The target was the yippee-like protein PJ691.02 from Schizosaccharomyces pombe: MGRYYPVHLKSRCYVCAKCKTHLAFKGHLLSHDYRGKNGPACLFKRVENVIEMEPKTEQMSTGRFIVRHIHCCRCHTYIGWKYVSSYEPSQKFKDGHYILEMQDAVLQRDDPEPDDCFIHPPITFLSSSFS

The starting binder was an antibody Fv: VH: EVQLVQSGAEVKKPGASVKVSCKASGYTFTDDSIHWVRQAPGQGLEWIGGIYPGYGNTFYRRKFQGRVTMTADTSTSTVYMELSSLRSEDTAVYYCAREVEEPPEALPYWGQGTLVTVSS VL: DVQVTQSPSSLSASVGDRVTITCRSSQSLYYNGGYNSLSWYLHKPGKAPQLLIYEASKRASGVPDRFSGSGSGTDFTLTISSLQPEDFATYYCQQDYFNVFTFGQGTKVEIK

Folding the sequences together gives this model.
């Protein structure tokens, strides 16, 4: 597996609770009215430094979705999911957005330097070659 | 120097809408969020919502969801707050305020306030 | 939504008195990095609010050291160690819970 360089976020951001890898800019938080498996969850416009798993169809209380579960790219802790596609028209606003479980993503007070540790790129990220 | 300059006082009838502007200067407009806070006569401060102008995302207090819209014009460094379906209890002074990276999660800079009066 | 409750709603005091105002939040900030996202403001009629304290206990720039804040989790206190004539005002606490700001209802500090 190859080397993967974590993105450094300049402003106030949420970080992995375990390893402090930068995950999301605070300004990208769209809504806090969500719940994950283990507590509160928040909808984010964009998330960095995650590994996206294979897409799968899931039935949720608001409808059926194609999602990709996401893990921290450094420590592999489960972080939440990405809404890939919503079957219900009223839920399309979620498409392309991310849920972070807030037990696993905490707001940083200081800007720690990213660790230089190797991380694995997503397999789907590397499956297509450019000619 | 940081300045937030708001539009002038407004008188509206119930059922109308009002749009208050807040022009920012003295900092990079897209780096920080702008919040709106009101105070009705004899009442406390009430947060309405906020916007990150650089990203365009908004956050509204649940009570105002569906009646408030916040927008930003980065070319003029101006934030707008529009409140629709006005009622007499919406009579208040409306402030814009800037949240900065330090001090975090607080409002150190405020506009001068805009009196909105809703009367029949 | 988060509820933030101040106590008392008003008080009367004299110049030189020690004044204590409390603030309680319905939501702990455990998920917000474990720190205290609570601020205190002073507000006088006809003026914009003025930030006094942020992060529960840090004084904003230019704020006299007679103002101090304390507390954590859900319970917070603003203390004015020796009340001055300019301190007669209404005081508000404010919490940021995942980009949703909530003000307490205010505490009016009046001259006795």
């Amino acid at each position: 597996m190859g080397r993967y360089y974590p993105v450094h976020l300049k402003s106030r951001c949420y970080v992995c609770a375990k390893c402090k890898t930068h995950l999301a800019f605070k300004g990208h938080l769209l809504s806090h009215d969500y719940r994950g498996k283990n507590g509160p969850a928040c909808l984010f416009k964009r998330v960095e430094n995650v590994i996206e798993m294979e897409p799968k169809t899931e039935q949720m209380s608001t409808g059926r979705f194609i999602v990709r579960h996401i893990h921290c790219c450094r420590c592999h802790t489960y972080i939440g999911w990405k809404y890939v596609s919503s079957y219900e028209p009223s839920q399309k606003f979620k498409d392309g957005h991310y849920i972070l479980e807030m037990q696993d993503a905490v707001l940083q007070r200081d800007d720690p330097e990213p660790d230089d540790c190797f991380i694995h790129p997503p397999i789907t990220f590397l499956s297509s070659s450019f000619s | 120097e940081v300045q937030l300059v708001q539009s002038g006082a407004e008188v509206k009838k119930p059922g109308a809408s009002v749009k208050v502007s807040c022009k920012a200067s003295g900092y990079t407009f897209t780096d920080d969020s702008i919040h709106w806070v009101r105070q009705a006569p004899g009442q406390g401060l009430e947060w309405i919502g906020g916007i990150y102008p650089g990203y365009g995302n908004t956050f509204y207090r649940r009570k105002f969801q569906g009646r408030v819209t916040m927008t930003a014009d980065t070319s003029t460094s101006t934030v707008y707050m529009e409140l629709s379906s006005l009622r007499s209890e919406d009579t208040a002074v409306y402030y814009c305020a800037r949240e900065v990276e330090e001090p975090p999660e607080a409002l150190p800079y405020w506009g001068q306030g805009t009196l909105v009066t809703v009367s029949s | 939504d988060v509820q933030v409750t101040q106590s008392p709603s008003s008080l009367s005091a004299s110049v030189g008195d020690r004044v204590t105002i409390t603030c309680r939040s319905s939501q702990s900030l455990y998920y917000n990095g474990g720190y205290n996202s609570l601020s205190w403001y002073l507000h006088k009629p006809g003026k914009a609010p003025q930030l006094l304290i942020y992060e529960a206990s840090k004084r904003a720039s230019g704020v006299p050291d007679r103002f101090s804040g304390s507390g954590s989790g859900t319970d917070f206190t603003l203390t004015i160690s020796s009340l001055q004539p300019e301190d007669f005002a209404t005081y508000y606490c404010q919490q940021d819970y995942f980009n949703v700001f909530t003000f307490g209802q205010g505490t009016k500090v009046e001259i006795k």

Numbering runs sequentially along each chain. Binder residues carry the prefix VH or VL, and residues without a prefix belong to the target. All structures and outcomes here were predicted by a model, and experiments might show otherwise.

The site included a short helical turn, K26 to H28. At the start, K26 formed salt bridges with VH E99 and VL D96 and hydrogen bonds with VL N99, while CDR-H2 lay against F25, G27 and H28. VL F98 sat on a largely nonpolar patch made of Y14, L29, H32, C42 and M102. A basic region containing R12 and R109 faced CDR-H3 and parts of the light chain. Each variant was compared with the baseline, meaning the best design up to that point.

The first variant combined VH E105Q in CDR-H3 with VL V100T in CDR-L3 and was predicted to bind about as tightly as the start. The glutamate had formed a salt bridge with R12 and rested against K26 and L107, whereas the neutral glutamine kept only L107. However, VH D32 picked up a salt bridge with R12, and the threonine made a hydrogen bond to H32, which the valine had only grazed. These gains may have offset the loss. Neither replacement was kept.

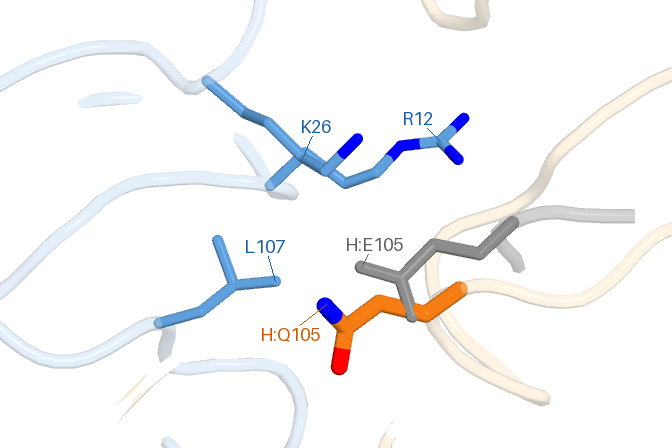
VH E105Q is shown with the old side chain in gray, the new one in orange, and target residues R12, K26 and L107 in blue. These views use one predicted model apiece and draw its polar contacts as dashes; a bond that most other predictions lack is treated as absent in the text.

VH Y52I, in CDR-H2, was predicted to be tolerated, with no gain. The tyrosine had lain against F25 and G27, and isoleucine reached only G27. The ring's contact with F25 therefore seemed dispensable. The baseline stayed as it was.

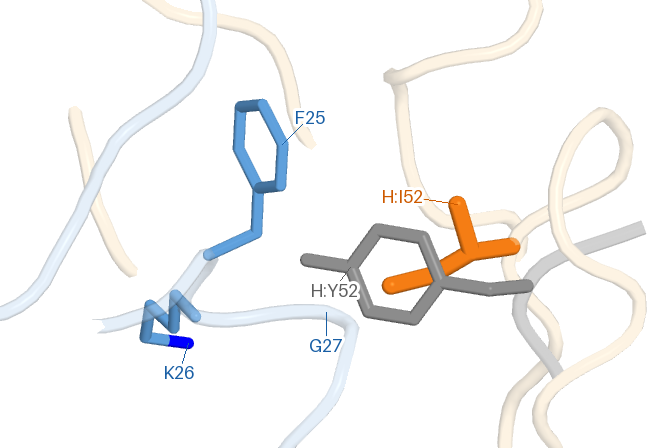
VH Y52I is shown with target residues F25, K26 and G27.

Pairing VH Y52S with VL E55N, in CDR-L2, was expected neither to help nor to hurt. The small serine gave up the packing on F25 and G27, and the asparagine gave up a salt bridge with R109, leaving neither with a lasting contact. Elsewhere, VH Y55 settled against G27 and VH E101 against S11, which may have compensated. The pair was not adopted.

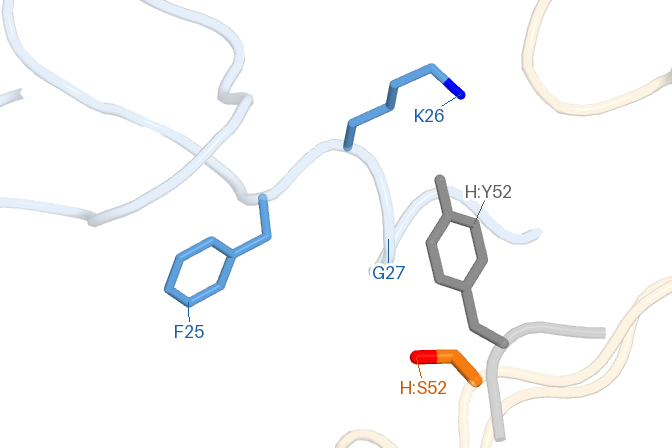
VH Y52S is shown with target residues F25, K26 and G27.

With VH Y52N, predicted binding was again about unchanged. Asparagine only brushed G27, and VH N57 lost its hydrogen bond to that residue's backbone, while VH Y55 shifted from F25 to G27 and VH E101 gained a hydrogen bond to S11. The tyrosine stayed, although three quite different substitutes suggested that the starting design did not depend on it.

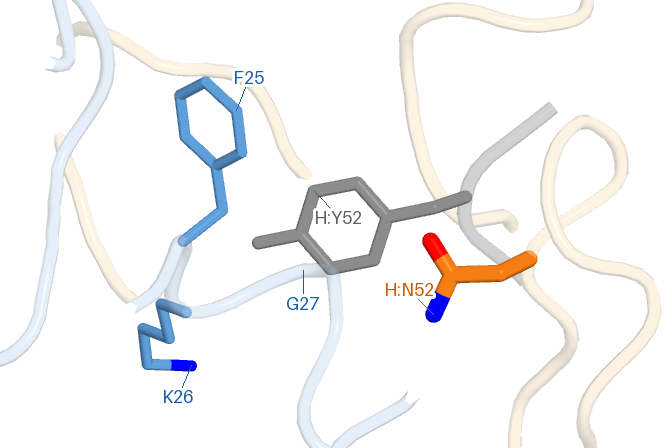
VH Y52N is shown with target residues F25, K26 and G27.

In CDR-L3, VL F98L was predicted to be tolerated. Leucine preserved the packing against L29, H32 and C42 but did not reach Y14 or M102 as phenylalanine had. VH F59 gained contacts with S31 and H32, and the salt bridge from VH E99 to K26 disappeared. A smaller hydrophobic group apparently sufficed on this patch, but it offered no advantage and was not kept.

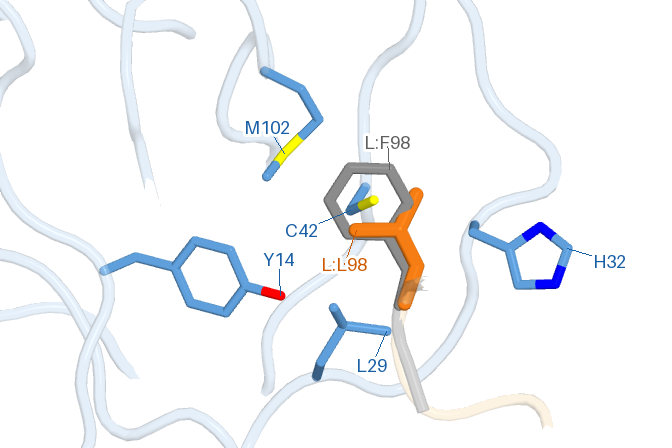
VL F98L is shown with target residues Y14, L29, H32, C42 and M102.

The variant carrying VH E105D was predicted to bind slightly more tightly. Glutamate had paired with R12 and merely leaned on K26 and L107. Aspartate, shorter by one methylene, gave up that packing and formed salt bridges with R12, K26 and R109. Because the charge was the same, the gain probably came from placing the carboxylate better among the basic side chains. This variant became the baseline.

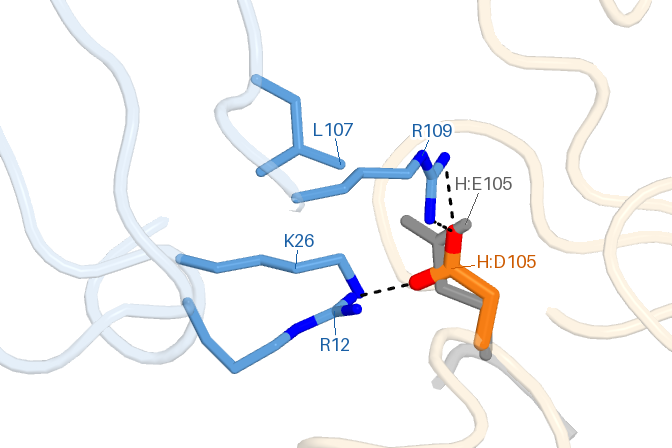
VH E105D is shown with target residues R12, K26, L107 and R109.

VH P103I, also in CDR-H3, was expected to hurt. Neither proline nor isoleucine made consistent contact with the target. VH F59 gained packing along L29 to S31, and VH E99 lost its salt bridge with K26, but that same loss had accompanied VL F98L without penalty. The contacts thus gave no clear explanation, and the replacement was dropped.

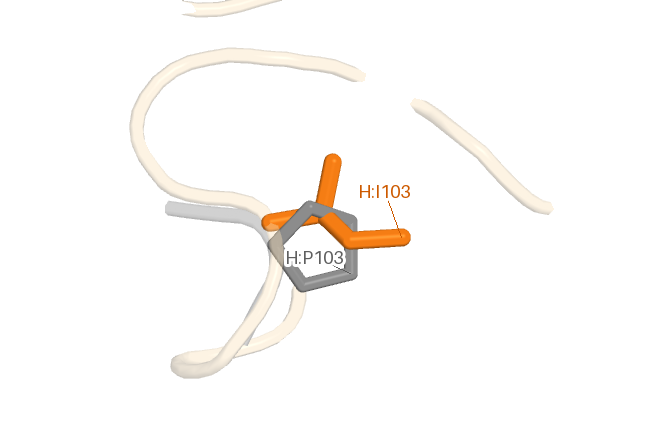
VH P103I is shown with no target residue close enough to be drawn.

Four replacements came together next, VH D31S, VH Y55F, VL N32D and VL V100E, and the set was predicted to be advantageous. In CDR-H1, serine exchanged the aspartate's salt bridge with K10 for a hydrogen bond to S11. In CDR-H2, phenylalanine kept the tyrosine's packing on F25 and H28 and added G27, though a backbone hydrogen bond to K45 was lost.

On the light chain, the new aspartate in CDR-L1 rested against V106, which asparagine had scarcely reached. The glutamate both packed against H32 and hydrogen-bonded to it, as a long polar side chain can where valine cannot. VH Y52 also gained a hydrogen bond to K26, and VH F59 came to lie on L29 and L30. No single replacement could be credited, and all four entered the baseline.

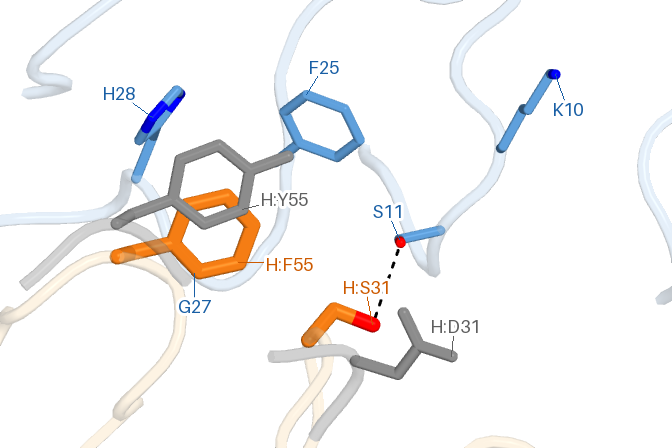
VH Y55F and VH D31S are shown with target residues K10, S11, F25, G27 and H28.

The combination of VH T28I in CDR-H1 and VH E102D in CDR-H3 was predicted to be severely damaging. Neither position engaged the target before or after, yet CDR-H2 shifted toward K45 and L30. It lost the hydrogen bonds from VH Y52 to K26 and from VH N57 to G27, along with the packing of VH F55 on F25. An indirect effect on loop shape was plausible, but it could not be assigned to either replacement. Both were discarded.

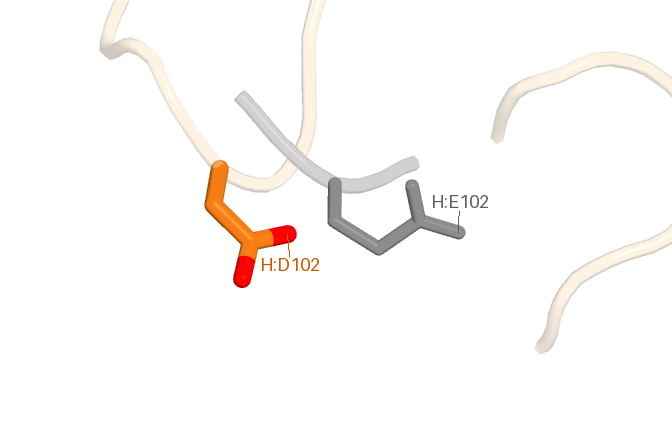
VH E102D is shown with no target residue close enough to be drawn.

With VL N99A, in CDR-L3, the antibody was predicted to bind far more weakly. The asparagine had made hydrogen bonds to both the backbone and the side chain of K26, which alanine's methyl group cannot do. No reliable bound arrangement emerged for this variant, suggesting that those bonds helped to position the antibody. Asparagine was retained.

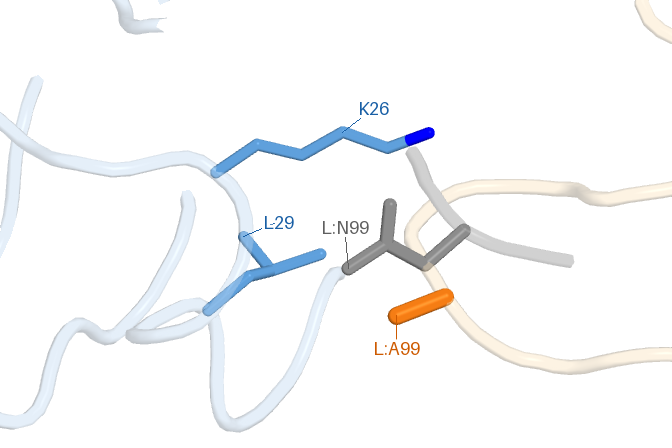
VL N99A is shown with target residues K26 and L29.

VH P103E together with the reversion VL D32N was expected to help. Like the proline, the glutamate had no stable partner on the target, and the restored asparagine only skimmed Y14, V106 and L107 where aspartate had packed on V106. Nearby, VL Y35 gained packing against R12 and L107, while VH E101 lost its hold on R12 and VH E99 its salt bridge with K26.

Extra negative charge in CDR-H3 may have suited the basic region, which would fit the different result with isoleucine, but the two replacements were not tested apart. Both were carried into the new baseline.

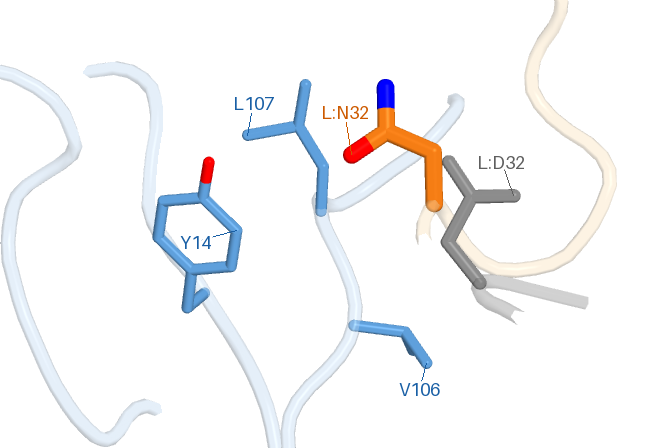
VL D32N is shown with target residues Y14, V106 and L107.

Weaker binding was predicted for VH F59M, in CDR-H2. Phenylalanine had rested on L29 and L30, and methionine made only glancing contact with them. VL Y31 also lost its packing on M102, and VL Y35 its packing on R12 and L107. A broad, rigid ring probably covered the two leucines better than a flexible chain could. The baseline was unchanged.

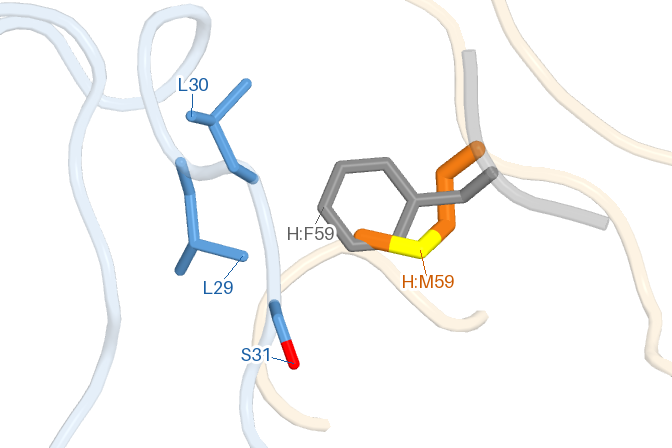
VH F59M is shown with target residues L29, L30 and S31.

A variant with VH F55P and VL Y35D was predicted to bind more weakly. Proline still met F25 and H28 but no longer G27. In CDR-L1, the tyrosine had hydrogen-bonded to R12 and spread across R12, L107 and R109, whereas aspartate offered only a salt bridge with R109. That charge pair apparently did not repay the lost packing, although either replacement could have caused the decline. Neither was kept.

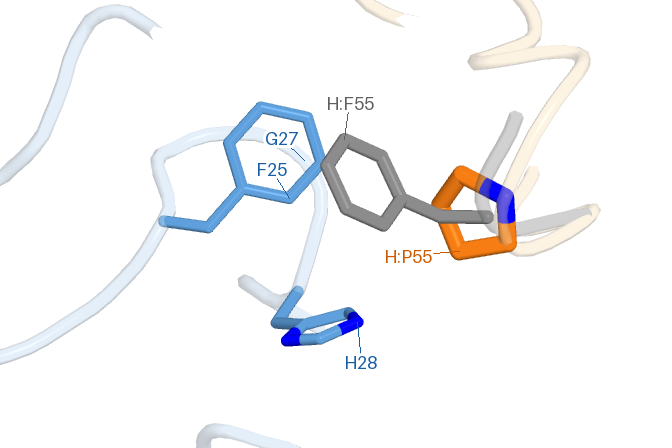
VH F55P is shown with target residues F25, G27 and H28.

VL N99M was expected to hurt greatly. Methionine has bulk but lacks the amide that had bonded to K26, and this variant could not be placed on the target with confidence. Since a small and a large nonpolar residue fared alike, hydrogen bonding seemed to be what the position required. The asparagine again stayed.

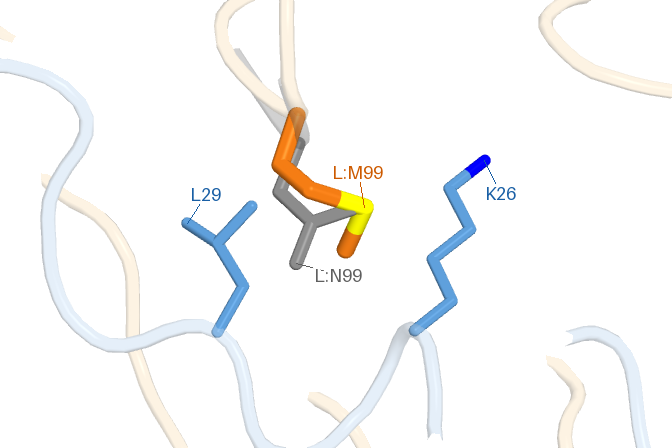
VL N99M is shown with target residues K26 and L29.

The reversion VH S31D was predicted to be neutral. Aspartate made the same hydrogen bond and packing contact with S11 as serine, so either short polar residue appeared to serve. Elsewhere, salt bridges formed with D33 and R109, while VH F59 moved from the two leucines to H32. Serine remained in the baseline.

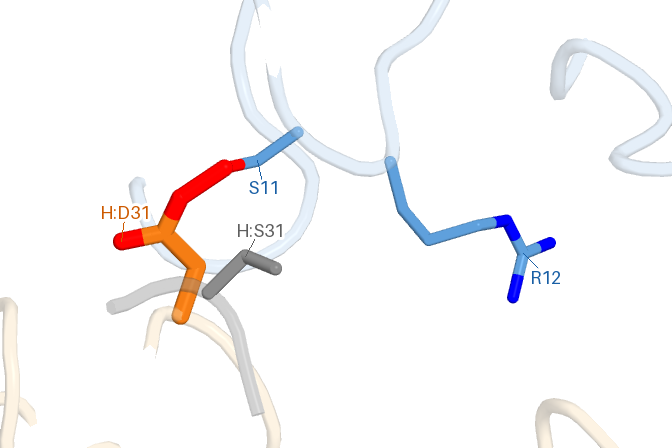
VH S31D is shown with target residues S11 and R12.

When VH S31D was joined by VH F55Y, the pair was predicted to be damaging. Aspartate touched S11 and F25 but made no hydrogen bond to S11, and tyrosine kept F25 and H28 but lost G27. VH D105 also lost its salt bridge with K26. Because VH S31D alone had been tolerated, the tyrosine was the likelier cause, at least in this combination. Its hydroxyl may have kept the ring from seating against the helical turn. The pair was rejected.

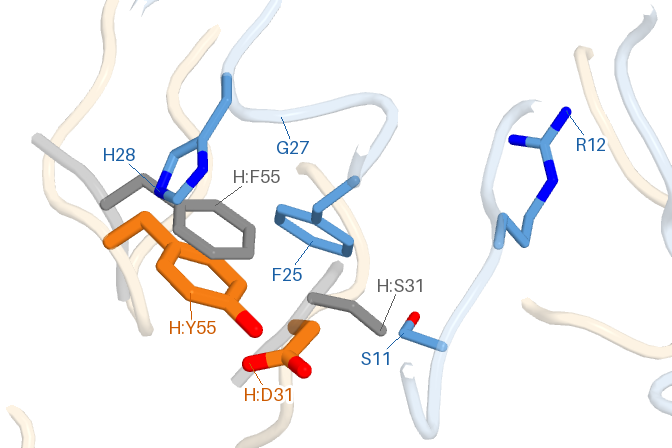
VH F55Y and VH S31D are shown with target residues S11, R12, F25, G27 and H28.

VH F59L was predicted to weaken binding. Leucine lost L29 and hardly reached L30, and in the same loop VH Y52 lost its hydrogen bond to K26 and VH F55 its contact with G27. Taken with the methionine result, this suggested that hydrophobicity alone was insufficient and that the ring's size and shape mattered. Phenylalanine was kept.

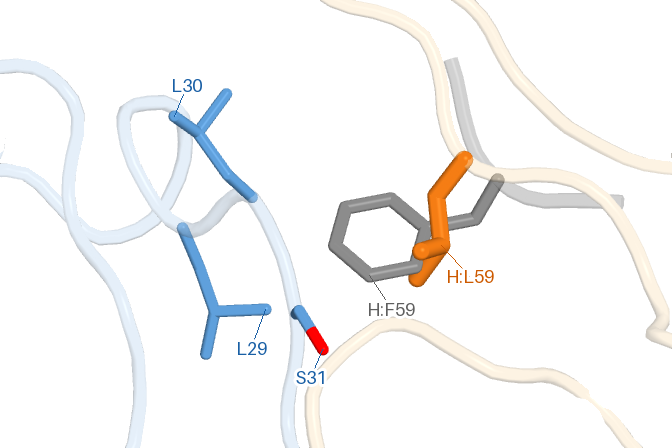
VH F59L is shown with target residues L29, L30 and S31.

Far weaker binding was predicted for VH E101N, in CDR-H3. The glutamate had made only marginal contact with K10, S11 and R12, yet the variant yielded no dependable model of the complex. Direct contacts did not explain so large an effect. Longer-range attraction to the basic residues, or an influence on loop shape, may have been lost. The glutamate stayed.

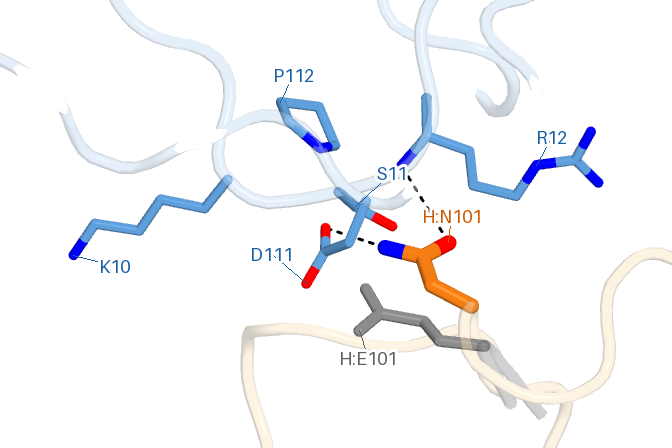
VH E101N is shown with target residues K10, S11, R12, D111 and P112.

VH F55T combined with VH P104E was expected to hurt badly. Threonine kept only F25 of the surface that phenylalanine had covered. The glutamate preserved the proline's packing on R12 and added a salt bridge and a backbone hydrogen bond to R109, but VH D105 lost R12, VH F59 lost L29 and VL Y31 lost P40. Removing the ring, freeing the CDR-H3 backbone from proline, or both could have been responsible. Neither replacement was adopted.

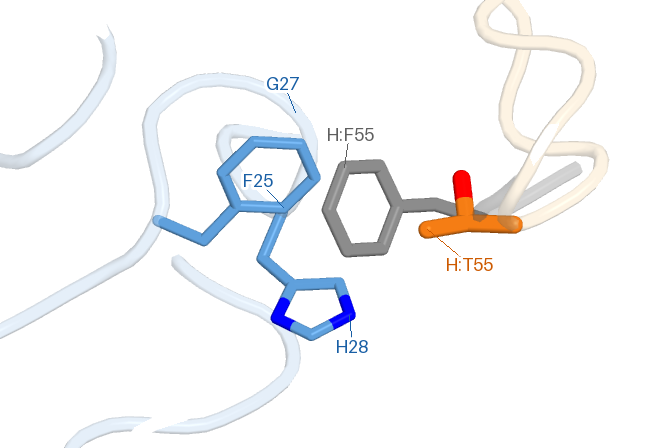
VH F55T is shown with target residues F25, G27 and H28.

The best design overall carried VH D31S, VH Y55F, VH P103E, VH E105D and VL V100E, with VL N32 back as it began. It was predicted to bind far more tightly than the start, and its interface was modelled with moderate confidence.

Its sequence was: VH: EVQLVQSGAEVKKPGASVKVSCKASGYTFTSDSIHWVRQAPGQGLEWIGGIYPGFGNTFYRRKFQGRVTMTADTSTSTVYMELSSLRSEDTAVYYCAREVEEEPDALPYWGQGTLVTVSS VL: DVQVTQSPSSLSASVGDRVTITCRSSQSLYYNGGYNSLSWYLHKPGKAPQLLIYEASKRASGVPDRFSGSGSGTDFTLTISSLQPEDFATYYCQQDYFNEFTFGQGTKVEIK

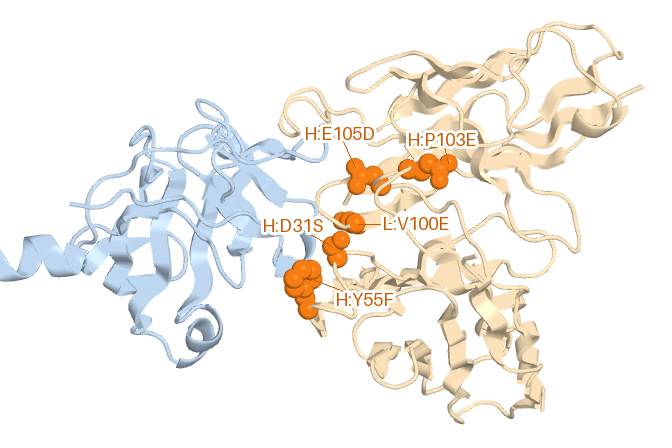
The whole final complex is shown with the target in pale blue, the binder in pale orange, and the side chains that differ from the start as orange spheres.

Taken together, the predictions favored a binder that held K26 with polar groups. The clearest requirement was the amide of VL N99, accompanied in the best design by salt bridges from VL D96 and VH D105. Toward the basic region around R12 they favored an acidic CDR-H3, with aspartate slightly ahead of glutamate at VH 105 and with glutamate kept at VH 101. Glutamates at VH 103 and at VL 100, the latter facing H32, were favored only as members of combinations.

For the stretch from F25 to L30, the predictions favored phenylalanine at VH 59 and, on less direct evidence, at VH 55. The patch around L29 and C42 accepted phenylalanine or leucine at VL 98, and VL Y31 and VL Y35 supplied further aromatic packing. VH 31 took serine or aspartate, and VH 52 was permissive in the starting design.

The changes to avoid, on these predictions, were nonpolar residues at VL 99, asparagine at VH 101, nonaromatic substitutes at VH 59 and isoleucine at VH 103. New salt bridges to R109 did not rescue variants that also gave up aromatic rings, and loop positions with little or no target contact were not necessarily safe to change.